# Designing a minibinder for a mitochondrial inner membrane protease subunit

The target is a mitochondrial inner membrane protease subunit from Endopterygota.

Target sequence: MSFDFVFCSGPSMEPTIYSGDILLTEKLSCRRNRIDRGDVITAIAPTHPSKIICKRVFAVSGDRIVAGMPGNANDSISINVSAITADGTPLSASDRERIELTKSRRKIIIPRGHVWLEGDNKENSADSRYYGAIPQGLIKSRAVARVWPPSEFKIL

Starting minibinder: QNKIYYMMYMTRKEFMDFFLSELEYYEKIRESKKNKKKNEEADYMVKLMERLLIFFEKLFEEEDN

A model of the two together, with the target as the first chain:
Amino acid sequence: MSFDFVFCSGPSMEPTIYSGDILLTEKLSCRRNRIDRGDVITAIAPTHPSKIICKRVFAVSGDRIVAGMPGNANDSISINVSAITADGTPLSASDRERIELTKSRRKIIIPRGHVWLEGDNKENSADSRYYGAIPQGLIKSRAVARVWPPSEFKIL
Amino acid sequence: QNKIYYMMYMTRKEFMDFFLSELEYYEKIRESKKNKKKNEEADYMVKLMERLLIFFEKLFEEEDN
Repeated sequence: MSFDFVFCSGPSMEPTIYSGDILLTEKLSCRRNRIDRGDVITAIAPTHPSKIICKRVFAVSGDRIVAGMPGNANDSISINVSAITADGTPLSASDRERIELTKSRRKIIIPRGHVWLEGDNKENSADSRYYGAIPQGLIKSRAVARVWPPSEFKIL
Repeated sequence: QNKIYYMMYMTRKEFMDFFLSELEYYEKIRESKKNKKKNEEADYMVKLMERLLIFFEKLFEEEDN
């Protein structure tokens, strides 16, 4: 397993990661194509290929989502919930309300070999809500932990 | 507009040089007799950083094997 350290700049992963934090990252998950929902990752920026970004994987290949609106607090919403369960049980009331709220918004199925990235600071993140799903080949590493500052050490 | 985060990779050596320099700084504050509260805070930081050194050494041992 190969590890690197990454110095972070910018606000898009607050409150998880702040400017000046240093991350420990690993490349094995990327090499094995084992990147999953909830992972914090580094990737080549699709809009600036000489730059590296850090974001959270919201969705992976085959997921169905309703994309959040760029530049505000609107989160993307997973819509992988069936209307009736396999045993015929009706969808819960809260699931029905969530689905109803998404009817007017753009629905996306994440393409094969792609991931959907969002920053934890939804109001202040340029992510897949702006540039769409990205090829997983752009992912460079998975963030394991925030290791600096020591008083804020946290497994990610 | 929204900012794009840009990251800067650090080599193992670059990070460890930085980390050990910071550890030395807090060790010097801990050894200072100027302010008891600052000595205690520095001691806490040194102990945290020493635990992290053990973690890093274990990690590097596994990577090197």

Every structure and outcome described here comes from computation, and none has been measured in an experiment.

## The binder's strand and its neighbours

Binder Y5 lies along target S9 to S12, M7 packs against target V6, C8 and I52 to C54, and F15 meets target F5, I22 and V147. What happens with Y5R, M7L and F15K together?

They are predicted to destabilize the complex greatly, and no reliable pose emerges. A lysine among hydrophobic residues is a plausible cause, though any of the three could contribute.

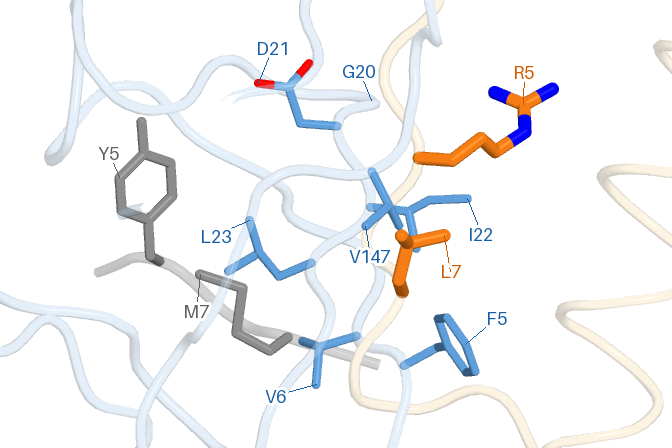
M7L and Y5R overlaid on the parent's pose near target F5, V6 and I22, with old side chains gray, new ones orange and target residues blue. Here and below, any dashes link polar atoms that lie close in one sampled model; only those that persist from model to model count as bonds in the text.

Binder I4 only grazes target H48, Y5 covers the target's S9 to S12 stretch, and M8 forms a backbone hydrogen bond with target F7. How does a design with I4L, Y5A and M8L fare?

It is predicted to destabilize the complex severely, leaving its position uncertain. Losing the tyrosine's broad surface may matter, but that substitution is not isolated.

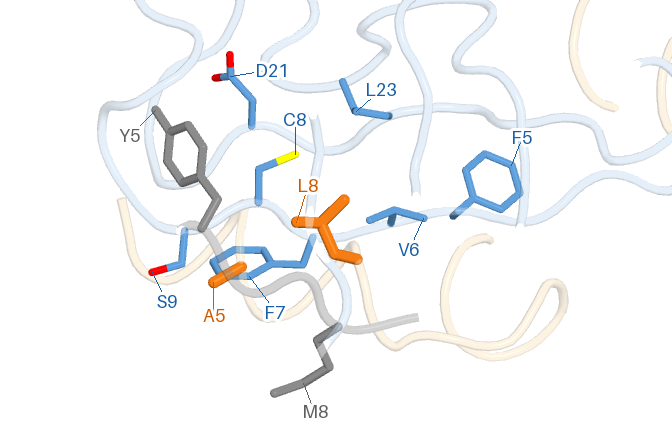
Y5A and M8L superposed on the parent's pose beside target F5 to S9.

What about M8S in the strand, with M49D and L52A in the second helix, where M49 touches target W148 and P150 and L52 touches target P150 and F153?

Again, a large destabilization is predicted, with no dependable placement. Adding a charge and shortening a leucine could both spoil the packing around target P150.

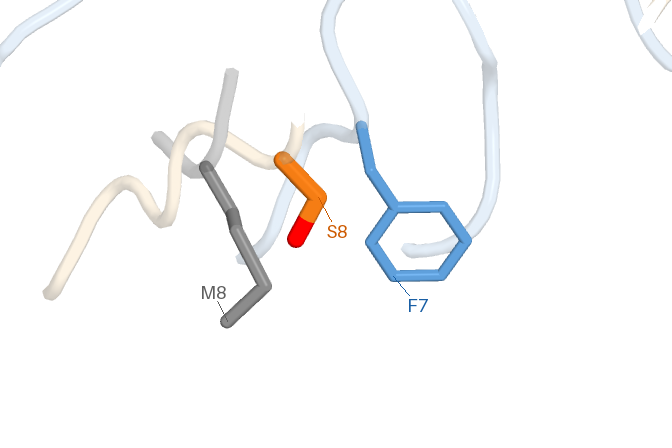
M8S beside target F7.

## The first helix and the N-terminal segment

Binder F19 rests on target W148. What does F19V do by itself?

This one substitution is predicted to destabilize the complex sharply, and the binder has no clear pose. Valine probably cannot reach the tryptophan as the ring does, and its branched side chain is less suited to a helix.

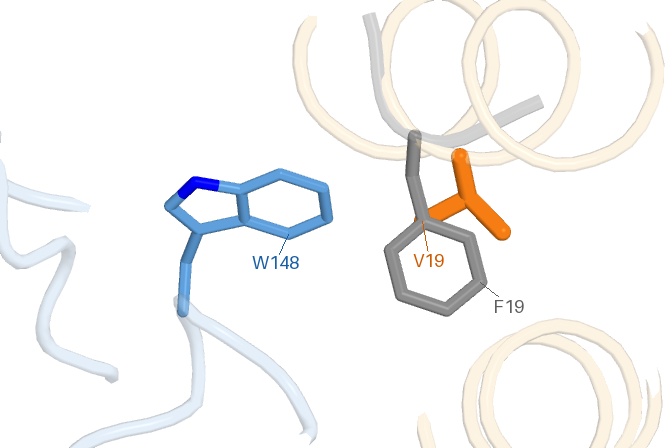
F19V placed on the parent's pose next to target W148.

Binder E22 also lies against target W148, R12 brushes target F5, and M7 sits on the patch around target I52. What follows from M7E, R12M and E22I?

The combination is predicted to destabilize the complex heavily and yields no trustworthy arrangement. Burying a carboxylate at position 7 would be costly, although the other substitutions may share the blame.

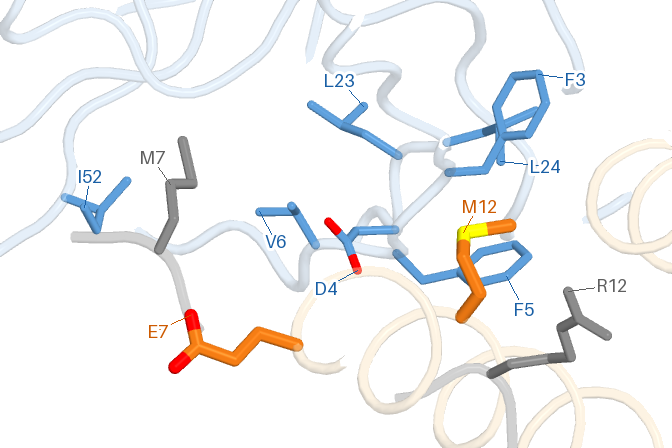
M7E and R12M overlaid on the parent's pose near target F3 to V6 and I52.

Binder N2 has no lasting contact with the target. What is the effect of N2Q, which lengthens it by a methylene?

It is predicted to destabilize the complex greatly. Q2 finds no lasting partner either, and binder Y5 loses its packing on target P11. These contacts hardly explain so large a drop, which suggests that the prediction for the parent sequence is fragile.

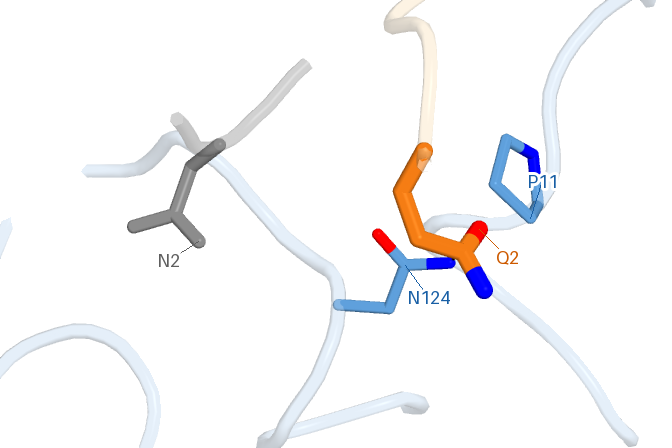
N2Q near target P11 and N124, with the parent laid onto the new pose.

Binder M7 packs on target V6, C8 and I52 to C54, and its backbone bonds to I52. What happens with M7Q alone?

A severe destabilization is predicted, without a credible pose. Glutamine is about as long as methionine, so the likely problem is a polar amide in a hydrophobic site.

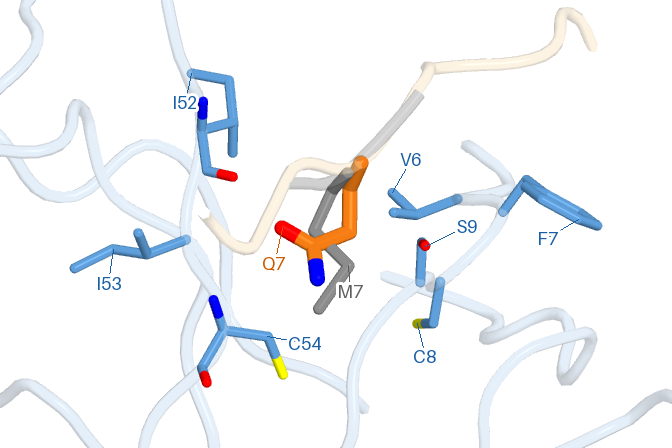
M7Q among target V6 to S9 and I52 to C54.

Now take N2F at that same free position, Y6P where the tyrosine leans on target K51, and M7G beside it. How does the complex respond?

These are predicted to destabilize it strongly, and the binding mode is unresolved. Proline lacks a backbone NH and glycine offers no side chain to pack, so together they may undo the strand.

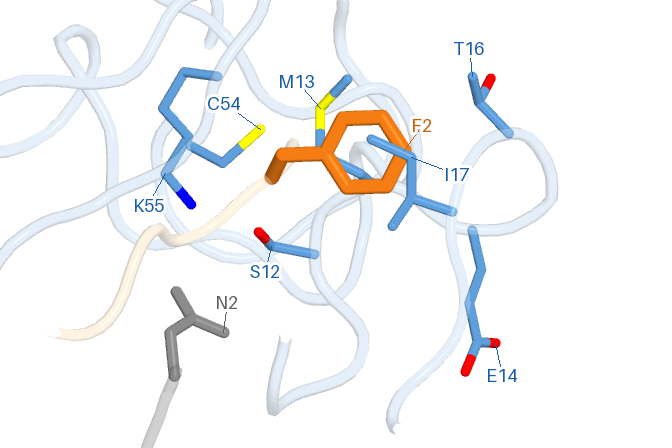
N2F superposed on the parent's pose near target S12, M13, E14 and K55.

## The second helix and the end of the strand

Binder M10 bonds to the backbone of target F5 and packs on F5 and I22, L48 touches target P150 and S151, and F60 also meets target F5. What do M10Q, L48I and F60Y bring?

The design is predicted to destabilize the complex greatly, with no settled pose. Two substitutions put polar groups near target F5, a possible cause that cannot be separated from L48I.

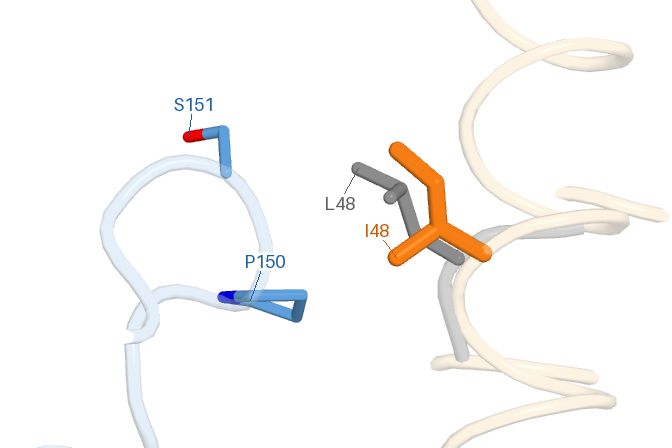
L48I overlaid on the parent's pose beside target P150 and S151.

Binder F56 contacts target F5 and V147. What comes of adding a hydroxyl with F56Y?

That alone is predicted to destabilize the complex drastically, and no convincing pose remains. The hydroxyl probably lacks either room or a hydrogen-bonding partner here.

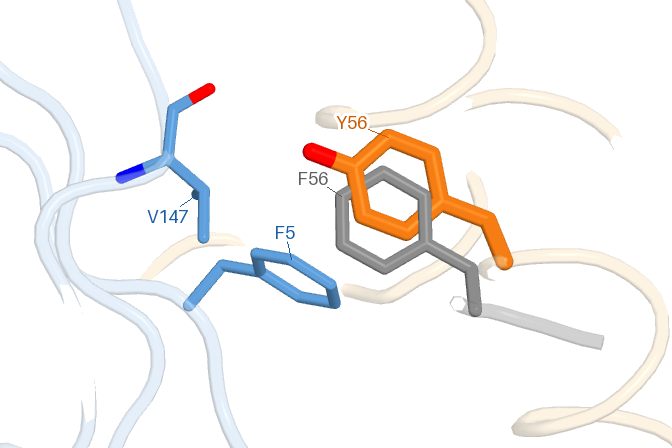
F56Y with target F5 and V147.

Binder Y9 packs on target D4, V6 and I52 and hydrogen-bonds to target T42, while M45 touches target P150 and F55 touches target L24. Where do Y9F, M45F and F55Y lead?

They are predicted to destabilize the complex, clearly but less severely. F9 keeps target V6 and I52 but loses D4 and T42, F45 merely skims target S151, and Y55 adds target F153. The lost packing on P150 may contribute, but no substitution can be singled out.

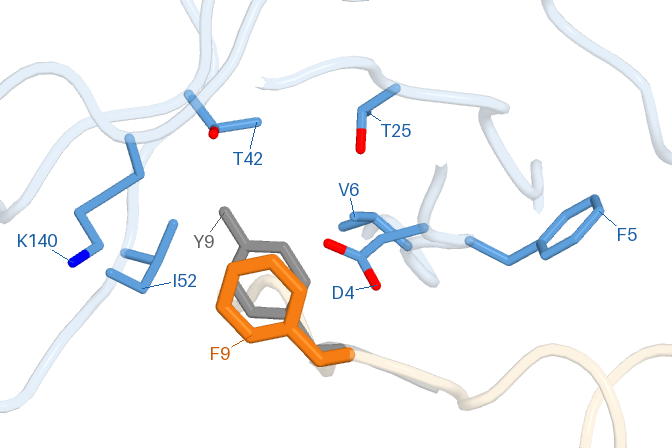
Y9F near target D4, V6, T42 and I52.

## The strand and the surfaces flanking it

Binder M8 engages target F7 through its backbone only. What does M8F change?

The predicted stability is essentially unchanged. F8 retains the hydrogen bond and adds packing on target F7, evidently to little benefit. The starting design remains the parent sequence.

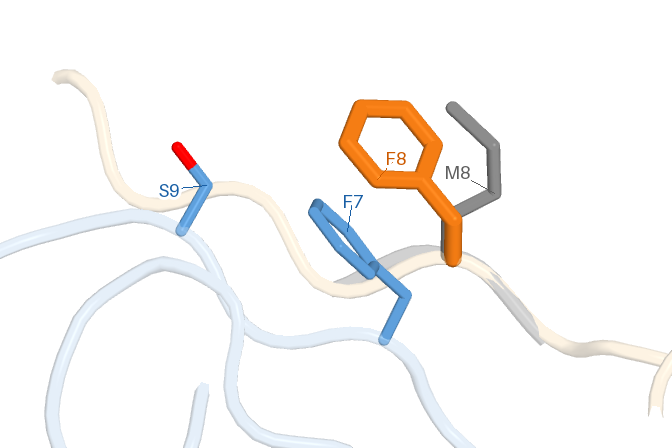
M8F beside target F7 and S9.

And what about M8Q, at the same backbone link to target F7?

It is predicted to stabilize the complex, and this design becomes the parent sequence. Q8 keeps the backbone bond, while binder I4 gains target A126 and binder Y6 gains target H48 and I53. The benefit may come from the neighbouring residues settling differently, since the contacts at position 8 do not explain it.

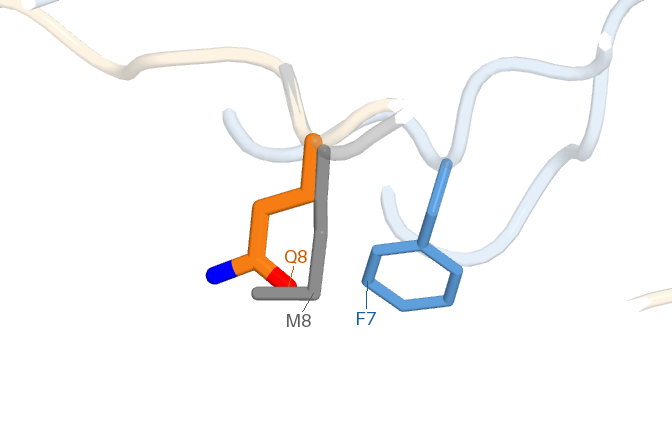
M8Q beside target F7.

In this parent, Y5 packs on target S9, G10 and P11, E27 has no persistent target contact, and F55 sits on target L24. What results from Y5E, E27K and F55W?

Together they are predicted to stabilize the complex further, and all are carried into the new parent sequence. E5 packs on target G10 and P11 and hydrogen-bonds to the backbone and side chain of target S12. W55 spans target L24, F153 and I155, while K27 stays unengaged. Binder Y6 now packs on target S9 and pairs with its backbone, although target H48 and A126 are released. Polar anchoring of the loop and the wider indole surface could both help, but their shares are unknown.

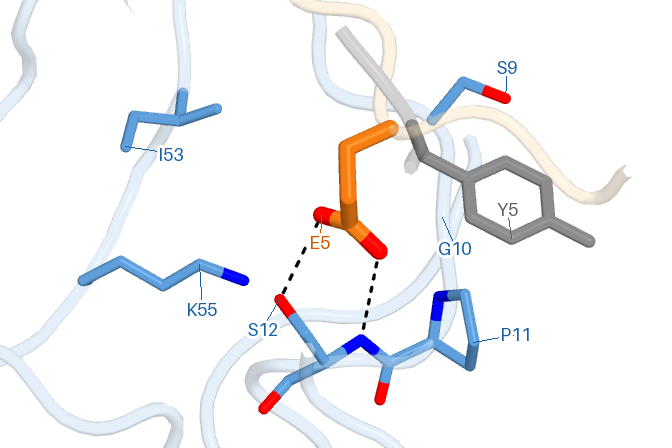
Y5E near target S9 to S12, I53 and K55.

Binder Y9 still touches target D4, V6 and I52 and hydrogen-bonds to target T42. What happens with Y9V?

It is predicted to leave stability about the same, and the parent sequence stays. V9 touches only target D4, while binder M7 regains its backbone bond to target I52. Valine's preference for strands may offset the lost contacts.

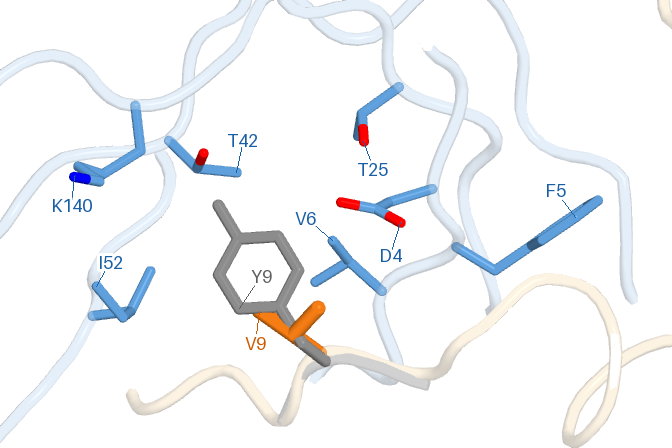
Y9V near target D4, V6, T42 and I52.

Suppose Y9V is joined by Y6E, where the tyrosine pairs with and packs on target S9, and by E63A, where the glutamate touches target M1, S2 and F3. What then?

No appreciable change in stability is predicted, and these are not kept. E6 holds the backbone bond to target S9 and forms a salt bridge with target K51, binder E5 forms one with target K55, and binder M7 again bonds to target I52. V9 retains only target D4, and A63 only target F3. The salt bridges may do no more than compensate for lost packing.

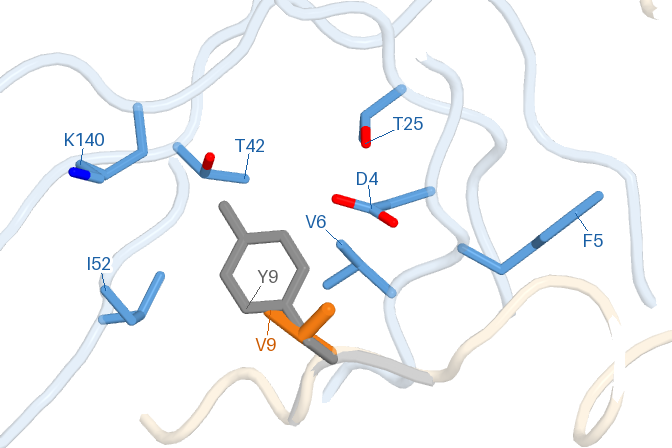
Y9V in this combination, shown with target D4, V6, T42 and I52.

## What the target asks of a binder

The best design carries Y5E, M8Q, E27K and F55W. It is predicted to form a more stable complex than the start, with a confidently modelled interface.

Final sequence: QNKIEYMQYMTRKEFMDFFLSELEYYKKIRESKKNKKKNEEADYMVKLMERLLIWFEKLFEEEDN

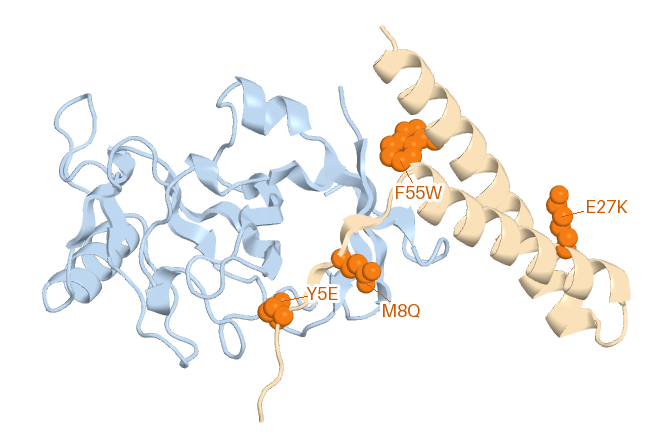
The final complex, with the target pale blue, the binder pale orange and side chains that differ from the start as orange spheres.

The predictions favor a binder strand whose backbone at positions 6, 8 and 10 pairs with target S9, F7 and F5. They favor methionine at binder position 7, against target V6, C8 and I52 to C54, and glutamine over methionine or phenylalanine at position 8. Position 9 accepts valine as well as tyrosine in the improved design.

The binder's helices cover a largely hydrophobic surface. F19 on target W148 and F56 on target F5 and V147 have the most direct support, while F15, M49, L52 and F60 also pack there but are changed only in combinations. Glutamate at position 5, by target S12, and tryptophan at position 55, by target L24, F153 and I155, are favored as a set with K27.

The predictions argue against a polar side chain at binder position 7, a small one at 19 and an added hydroxyl at 56. Even N2Q, with no steady contact, is disfavored in the starting design. Extra packing or salt bridges do not by themselves guarantee higher predicted stability.